# Side-chain swaps in an antibody Fv against an NTF2 family protein

The target is a nuclear transport factor 2 family protein from the Bacteroidota/Chlorobiota group: MANPQWVLDLLKSVDDNDSDKFVSFLTDDCEFKFGNADAVKGNANVKAAVEGFFGSIKGLKHSNIETIISGDVVVTPGLVTYTRHNGTTLSVNFCNLFRMKGDKIQNYNIYIDISQLYA

The starting antibody Fv is: VH: QVQLKESGPGILQPSQTLSLTCSFSGFSFSFEFFVLSWIRQPSGKGLEWLAHIAGNDKKEYNPSLKSRLKISKDTSNNQVFLKITSVDTADTATYYCVQAKGDYWGQGTSVTVSS VL: DIVLTQSPGSLAVSLGQRATISCRASESVNEDIELEIHWYQQKPGQPPKLLIYRNSLRKSGIPDRFSGSGSRTDFTLTINPVEADDVATYYCQQDFFFLWTFGAGTKLEIK

In silico complex, binder last:
């Protein structure tokens, strides 16, 4: 099954560290939950959070993306490869679960283990 | 909305320790990967990076200044601190705190080390 | 230690002309990892403002007349066409190994 273009564009915006493009996919009052961290509410706060994360790494790249859609729920498992500032890499599986409101993401849930990223 | 504000002594004497504070809002160090940096700029000159601190307390220093720098944070009060020991006139500059990869800058605080 | 050498130190261009600013790195990273250059604009009395990141990606809200290019050790900021609002000093910066270094800056003036 082909991935919807907006899913690919969303993930590319993250790969490009384009925080403004990234939050353009979200509702104004979105809730963003990264792993077990406390949820971040509001797209301005989400923008600041992802910019902080981009600053902690040299880069990242999403691959092996699948998309499963059931009503207003979108699930995107895949692989993400992080490049640390020292040039080493970490590849981990991730799964996003989006709850949509119209054509924008209302709830952005990321299931991922980055415990080894900063070790 | 991310906001950063630096504060410092304005003027100090050679050999003293420069203490700077960055007060911030619009983000949280509870995200362990969140990064805040100090950069300085002498009047009419270029930019010099001093240090970073992350939410997980990981720190990096400019190697040429490392023996004189100490960065720390107070997460509960949303503050980051920089100390520079044994200052001299070469430390006269505007000091900036910076968040992320340079996406947000404070307005800077002027520091003069008087001769 | 990666040293960034900017050239020219200053330039004056007429409105509507192209301005080209060079940033040369003293070394590249390696064959697998590209050095990433970020470009800042600084107007008098203001903090720097990020224009271009990771060599060629334009920050949101930055006009497309600003562009970045280059690879390995040679990087370029191009402003085309130059407008009056572009009078500023431009800095290149790299952040490999979490250690930031800046070029010395290039002053752009309108003649």
């Amino acid at each position: 099954m082909a991935n919807p273009q907006w899913v690919l564009d969303l993930l590319k915006s993250v790969d490009d560290n384009d925080s403004d493009k990234f939050v353009s996919f979200l509702t104004d009052d979105c809730e963003f939950k990264f792993g077990n961290a406390d949820a971040v509410k509001g797209n301005a706060n989400v923008k600041a959070a992802v910019e902080g994360f981009f600053g902690s790494i040299k880069g990242l790249k999403h691959s092996n993306i699948e998309t499963i859609i059931s009503g207003d729920v979108v699930v995107t498992p895949g692989l993400v490869t992080y490049t640390r500032h020292n040039g080493t890499t970490l590849s981990v599986n991730f799964c996003n679960l989006f709850r949509m409101k119209g054509d924008k993401i209302q709830n952005y849930n990321i299931y991922i283990d980055i415990s080894q990223l900063y070790a | 909305q991310v906001q950063l504000k630096e504060s410092g002594p304005g003027i100090l004497q050679p050999s003293q320790t420069l203490s700077l504070t960055c007060s911030f809002s619009g983000f949280s160090f509870s995200f362990e990967f969140f990064v805040l940096s100090w950069i300085r700029q002498p009047s009419g000159k270029g930019l010099e990076w001093l240090a970073h601190i992350a939410g997980n307390d990981k720190k990096e220093y400019n190697p040429s200044l490392k023996s004189r720098l100490k960065i720390s944070k107070d997460t509960s009060n949303n503050q980051v601190f920089l100390k520079i020991t044994s200052v001299d006139t070469a430390d006269t500059a505007t000091y900036y705190c910076v968040q992320a990869k340079g996406d947000y800058w404070g307005q800077g605080t002027s520091v003069t080390v008087s001769s | 230690d990666i040293v960034l050498t900017q050239s020219p130190g200053s330039l004056a261009v007429s409105l509507g002309q192209r301005a080209t600013i060079s940033c040369r790195a003293s070394e590249s990273v390696n064959e697998d990892i590209e050095l990433e250059i970020h470009w800042y604009q600084q107007k008098p009395g203001q903090p720097p403002k990020l224009l271009i990141y990771r060599n060629s990606l334009r920050k949101s809200g930055i006009p497309d007349r600003f562009s970045g290019s280059g690879s390995r050790t040679d990087f370029t900021l191009t402003i085309n066409p130059v407008e009056a609002d572009d009078v500023a000093t431009y800095y290149c910066q790299q952040d490999f190994f979490f250690l930031w270094t800046f070029g010395a800056g290039t002053k752009l003036e309108i003649k």

The site spans the target's helical stretches at Asp15–Asp20 and Lys47–Ser56, along with Lys58, His85–Gly87 and Tyr118. Antibody residues carry a VH or VL label and are numbered sequentially along each chain. All structures here are models, so every effect on binding is a prediction, not a measurement. Each design is compared with the template, the best sequence up to that point.

1. Problem: What does VH F33Y do in CDR-H1? Solution: Predicted affinity is much higher. VH Phe33 packs against the target's Phe34, Phe53 and Tyr118, and tyrosine keeps these partners while also reaching Ile114. The ring with its added hydroxyl may fill this hydrophobic patch better, although no new hydrogen bond appears. The design improves even as VL Ile33 loses target Gly87 and VL Phe96 loses target Asn86. It becomes the template.

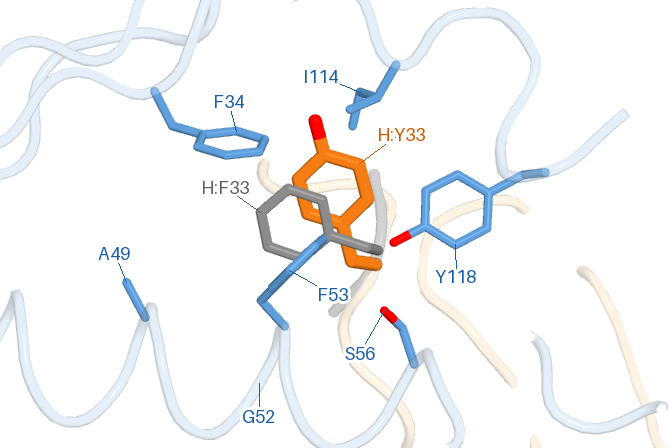
VH F33Y near target Phe34, Phe53, Ile114 and Tyr118, with the old side chain gray, the new one orange and target residues blue. Throughout, dashed lines are the polar contacts of just the one model drawn; a bond that most other predictions lack is treated as absent in the text.

2. Problem: How does VL F98L fare in CDR-L3? Solution: It gives much lower predicted affinity. Both side chains pack against target His85, but leucine lacks a flat aromatic face to lay against the imidazole ring, which may matter. VH Lys101 also loses its hydrogen bond to the backbone of target Lys58. The template keeps VL Phe98.

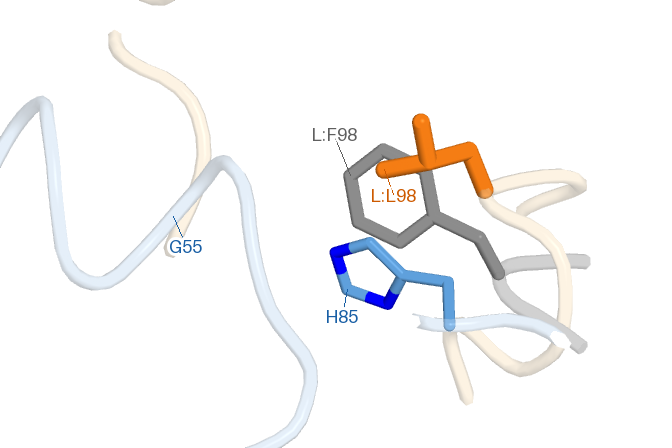
VL F98L beside target Gly55 and His85.

3. Problem: What comes of VH F31W in CDR-H1? Solution: Predicted affinity is about the same. VH Phe31 lies against target Ala37, Val40 and Ala49, while tryptophan holds only Val40 and Ala49. These small side chains seem to offer a bigger ring nothing extra, and the swap is not kept.

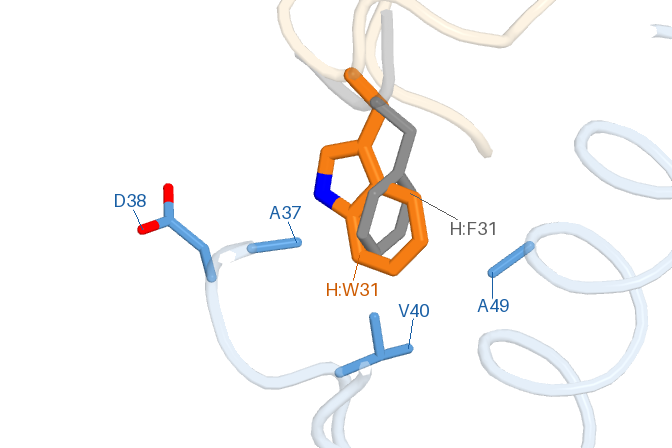
VH F31W with target Ala37, Asp38, Val40 and Ala49.

4. Problem: What is the effect of VL Y53W, in the framework just before CDR-L2? Solution: Predicted affinity is far lower. VL Tyr53 hydrogen-bonds to the backbone of target Asp16 and rests against Asn17. Tryptophan is bulkier and has no hydroxyl, so it may be unable to reproduce that fit. The modelled complex is too uncertain to say where it sits, and the template stands.

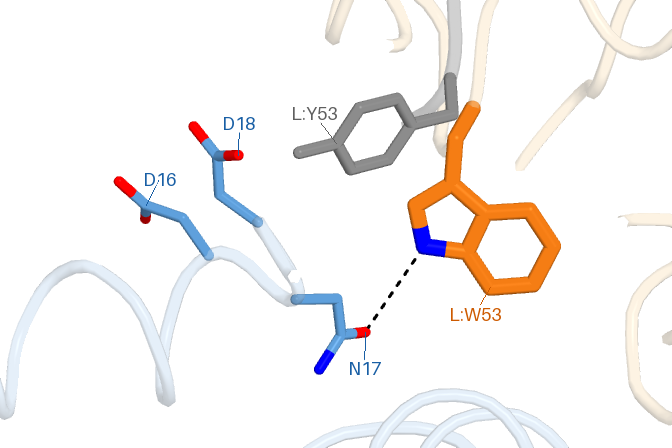
VL Y53W near target Asp16, Asn17 and Asp18.

5. Problem: And VL Y53K at the same position? Solution: This design has lower predicted affinity. Lysine still packs on target Asn17, but its hydrogen bond goes to the backbone of Asn17 instead of Asp16. Elsewhere, VL Arg54 gains contact with target Asn17, VL Leu57 with Asp18 and VH Asp103 with Glu51. A positive charge looks suited to this acidic stretch, yet no salt bridge forms. Both swaps here suggest that tyrosine's shape and hydroxyl placement matter, and VL Tyr53 stays.

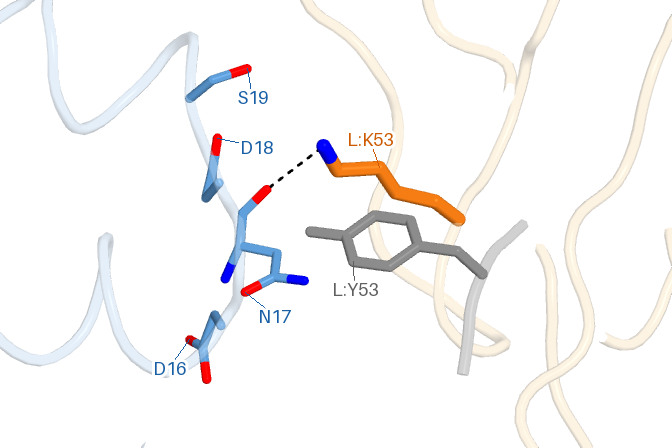
VL Y53K alongside target Asp16, Asn17, Asp18 and Ser19.

6. Problem: What happens with VH Y33I in CDR-H1? Solution: Predicted affinity ends up much lower. Isoleucine keeps target Phe53 and Tyr118 but gives up Phe34 and Ile114, and VH Phe31 slips off target Val40. A new salt bridge from VL Asp95 to target Lys58 and contact between VH Asp103 and target Glu51 do not rescue the design. A short, branched side chain probably cannot cover the patch as a ring does. VH Tyr33 remains.

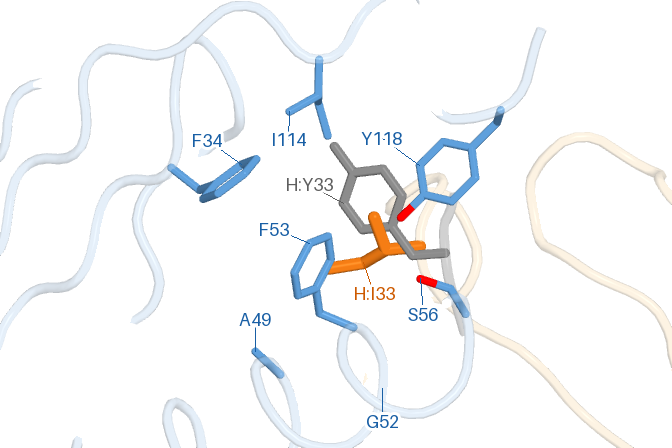
VH Y33I among target Phe34, Phe53, Ile114 and Tyr118.

7. Problem: How does VH Y33V compare with the template? Solution: Its predicted affinity is lower. Valine loses all of tyrosine's packing and only grazes target Gly52, while VH Phe31 loses target Ala49. This again points to a need for an aromatic ring, though the contacts do not explain why valine costs less than isoleucine. The template is unchanged.

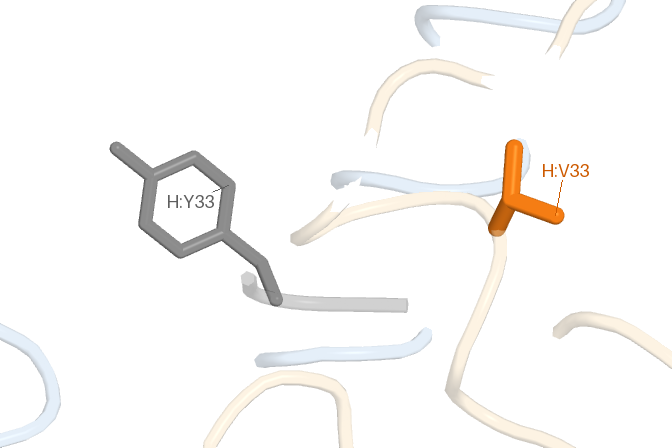
VH Y33V, with the old binder laid onto the new pose and no target residue close enough to draw.

8. Problem: What does VH D103T do in CDR-H3? Solution: Predicted affinity is higher. VH Asp103 places a negative charge close to the negative target Glu51, whereas neutral threonine just brushes it. Relief of that repulsion is the likely benefit, since no new bond forms and VH Phe31 even loses contact with target Ala49. This design, carrying VH F33Y + D103T, is the new template.

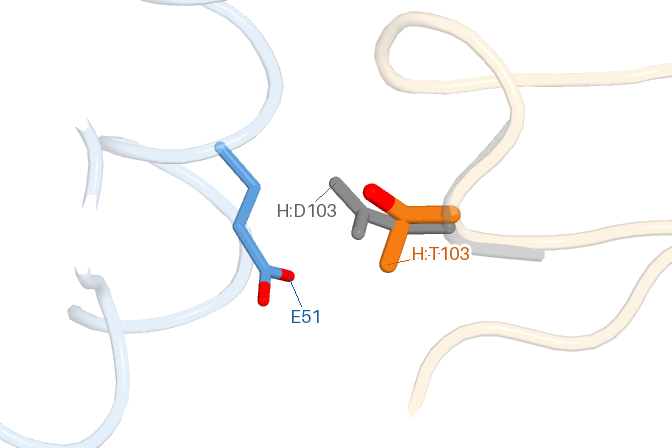
VH D103T next to target Glu51.

9. Problem: What follows from VH Y104K, one residue along? Solution: The swap leaves predicted affinity lower. VH Tyr104 both hydrogen-bonds to target Glu51 and packs against it. Lysine could in principle pair with the glutamate, but it hardly makes contact, and a new hydrogen bond from VH Lys101 to target Asn17 does not compensate. The rigid ring may hold a donor in place better than a flexible chain can. VH Tyr104 is retained.

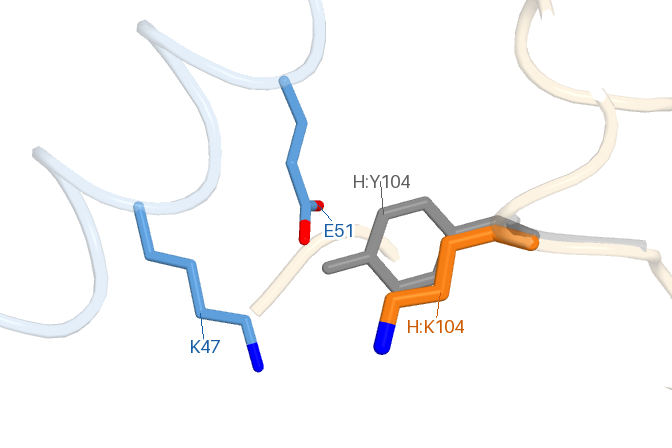
VH Y104K with target Lys47 and Glu51.

10. Problem: How does VL F98L behave on the current template? Solution: Predicted affinity is lower, by a smaller margin than in design 2. Leucine again packs on target His85, and this time VH Lys101 loses no hydrogen bond. That lost bond therefore cannot account for both results, which points toward the ring itself. The swap is dropped.

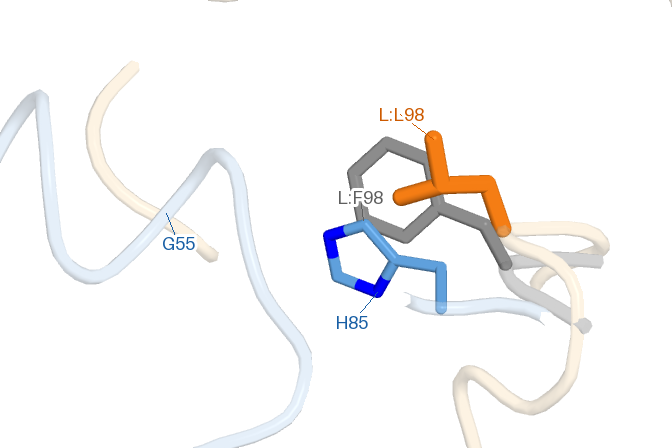
VL F98L on the VH F33Y + D103T template, near target Gly55 and His85.

11. Problem: What does VH F31M change in CDR-H1? Solution: Predicted affinity hardly moves. In this template VH Phe31 only skims target Ala37 and Val40, and methionine makes no lasting contact. Together with the tryptophan result, this suggests the position contributes little. The template keeps phenylalanine.

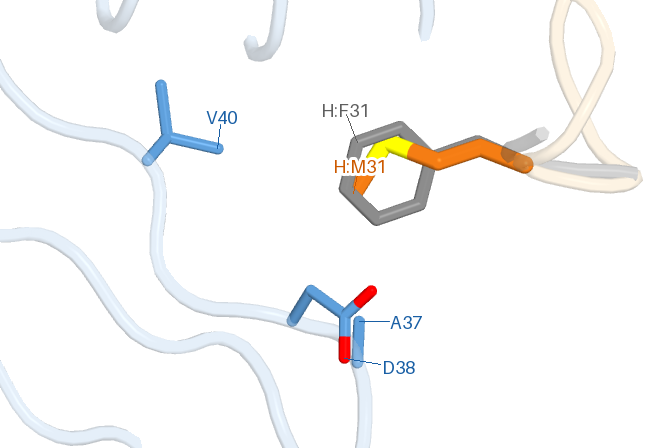
VH F31M near target Ala37, Asp38 and Val40.

12. Problem: What about VL F98V in CDR-L3? Solution: The result is much lower predicted affinity. Valine still packs against target His85, so the contacts alone do not explain the drop. Since leucine also falls short, the likely need is a broad aromatic surface, either against the histidine or to support the loop. VL Phe98 stays.

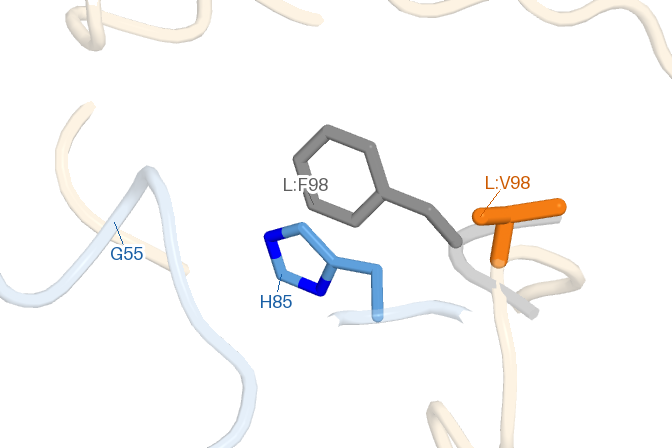
VL F98V beside target Gly55 and His85.

13. Problem: How does VL D95G, also in CDR-L3, turn out? Solution: Predicted affinity is far lower. VL Asp95 has only a glancing contact with target Lys58, and glycine has no steady contact, a small change for so large a drop. The aspartate may attract the lysine from a distance, or glycine may make the loop too flexible. The swap is not carried forward.

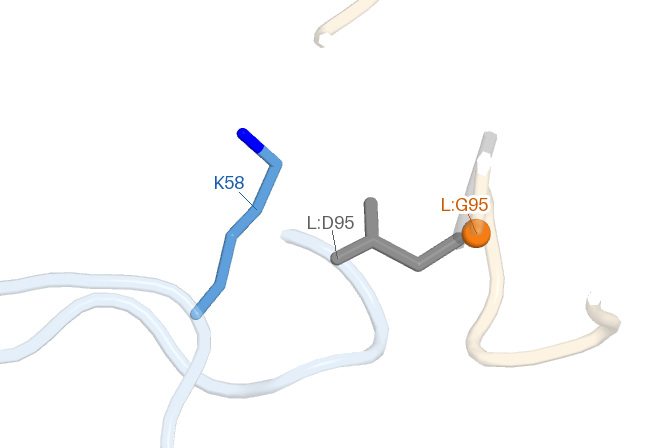
VL D95G near target Lys58.

14. Problem: What is the effect of VH N56V in CDR-H2? Solution: Predicted affinity is essentially unchanged. VH Asn56 lightly touches target Tyr118, and valine has no consistent partner. VH Tyr33 regains target Ile114 and VH Val35 packs on target Ser56, with no net benefit. The position appears peripheral, and the template stays as it is.

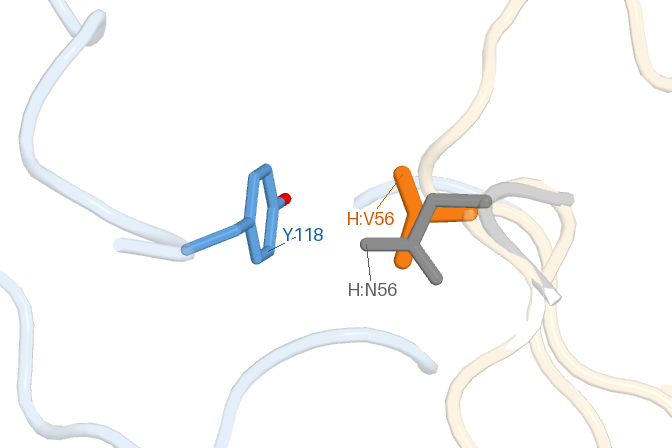
VH N56V near target Tyr118.

The best design overall is design 8, VH F33Y + D103T, with much higher predicted affinity than the starting Fv and a confidently modelled interface: VH: QVQLKESGPGILQPSQTLSLTCSFSGFSFSFEYFVLSWIRQPSGKGLEWLAHIAGNDKKEYNPSLKSRLKISKDTSNNQVFLKITSVDTADTATYYCVQAKGTYWGQGTSVTVSS VL: DIVLTQSPGSLAVSLGQRATISCRASESVNEDIELEIHWYQQKPGQPPKLLIYRNSLRKSGIPDRFSGSGSRTDFTLTINPVEADDVATYYCQQDFFFLWTFGAGTKLEIK

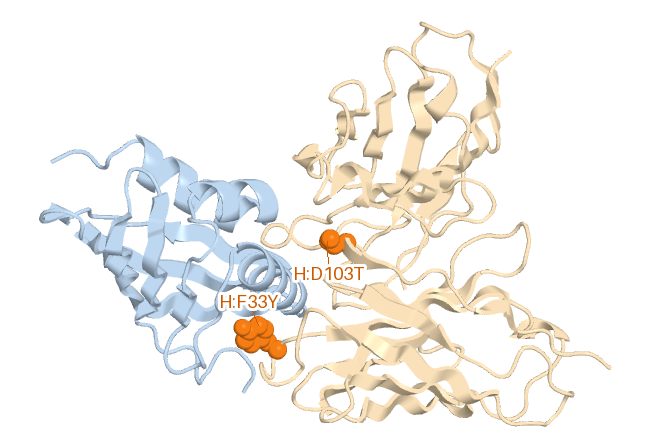
The final complex, with the target pale blue, the Fv pale orange and the side chains changed by VH F33Y + D103T as orange spheres.

For this target, the predictions favor aromatic side chains at several positions. Tyrosine does best at VH 33, where it finally rests on target Phe53, Ser56 and Tyr118, its contacts with Phe34 and Ile114 varying between models. VL 98 favors phenylalanine against target His85. Tyrosine is also preferred at VL 53, bonding to the backbone of target Asp16, and at VH 104, bonding to target Glu51.

Around the charged residues, the predictions favor neutral threonine at VH 103 near target Glu51 and aspartate at VL 95 near target Lys58. The final model also has VL Glu36 in a salt bridge with Lys58, and VH Lys101 bonding to the backbone of target Phe54, Ile57 and Lys58, though neither antibody residue is tested by a swap. VH 31 and VH 56 tolerate the changes tried without gaining from them.

The choices the predictions argue against are aliphatic side chains at VH 33 or VL 98, aspartate at VH 103, tryptophan at VL 53 and glycine at VL 95. The same goes for lysine at VL 53 or VH 104, where a nearby acid on the target does not make it a match for tyrosine.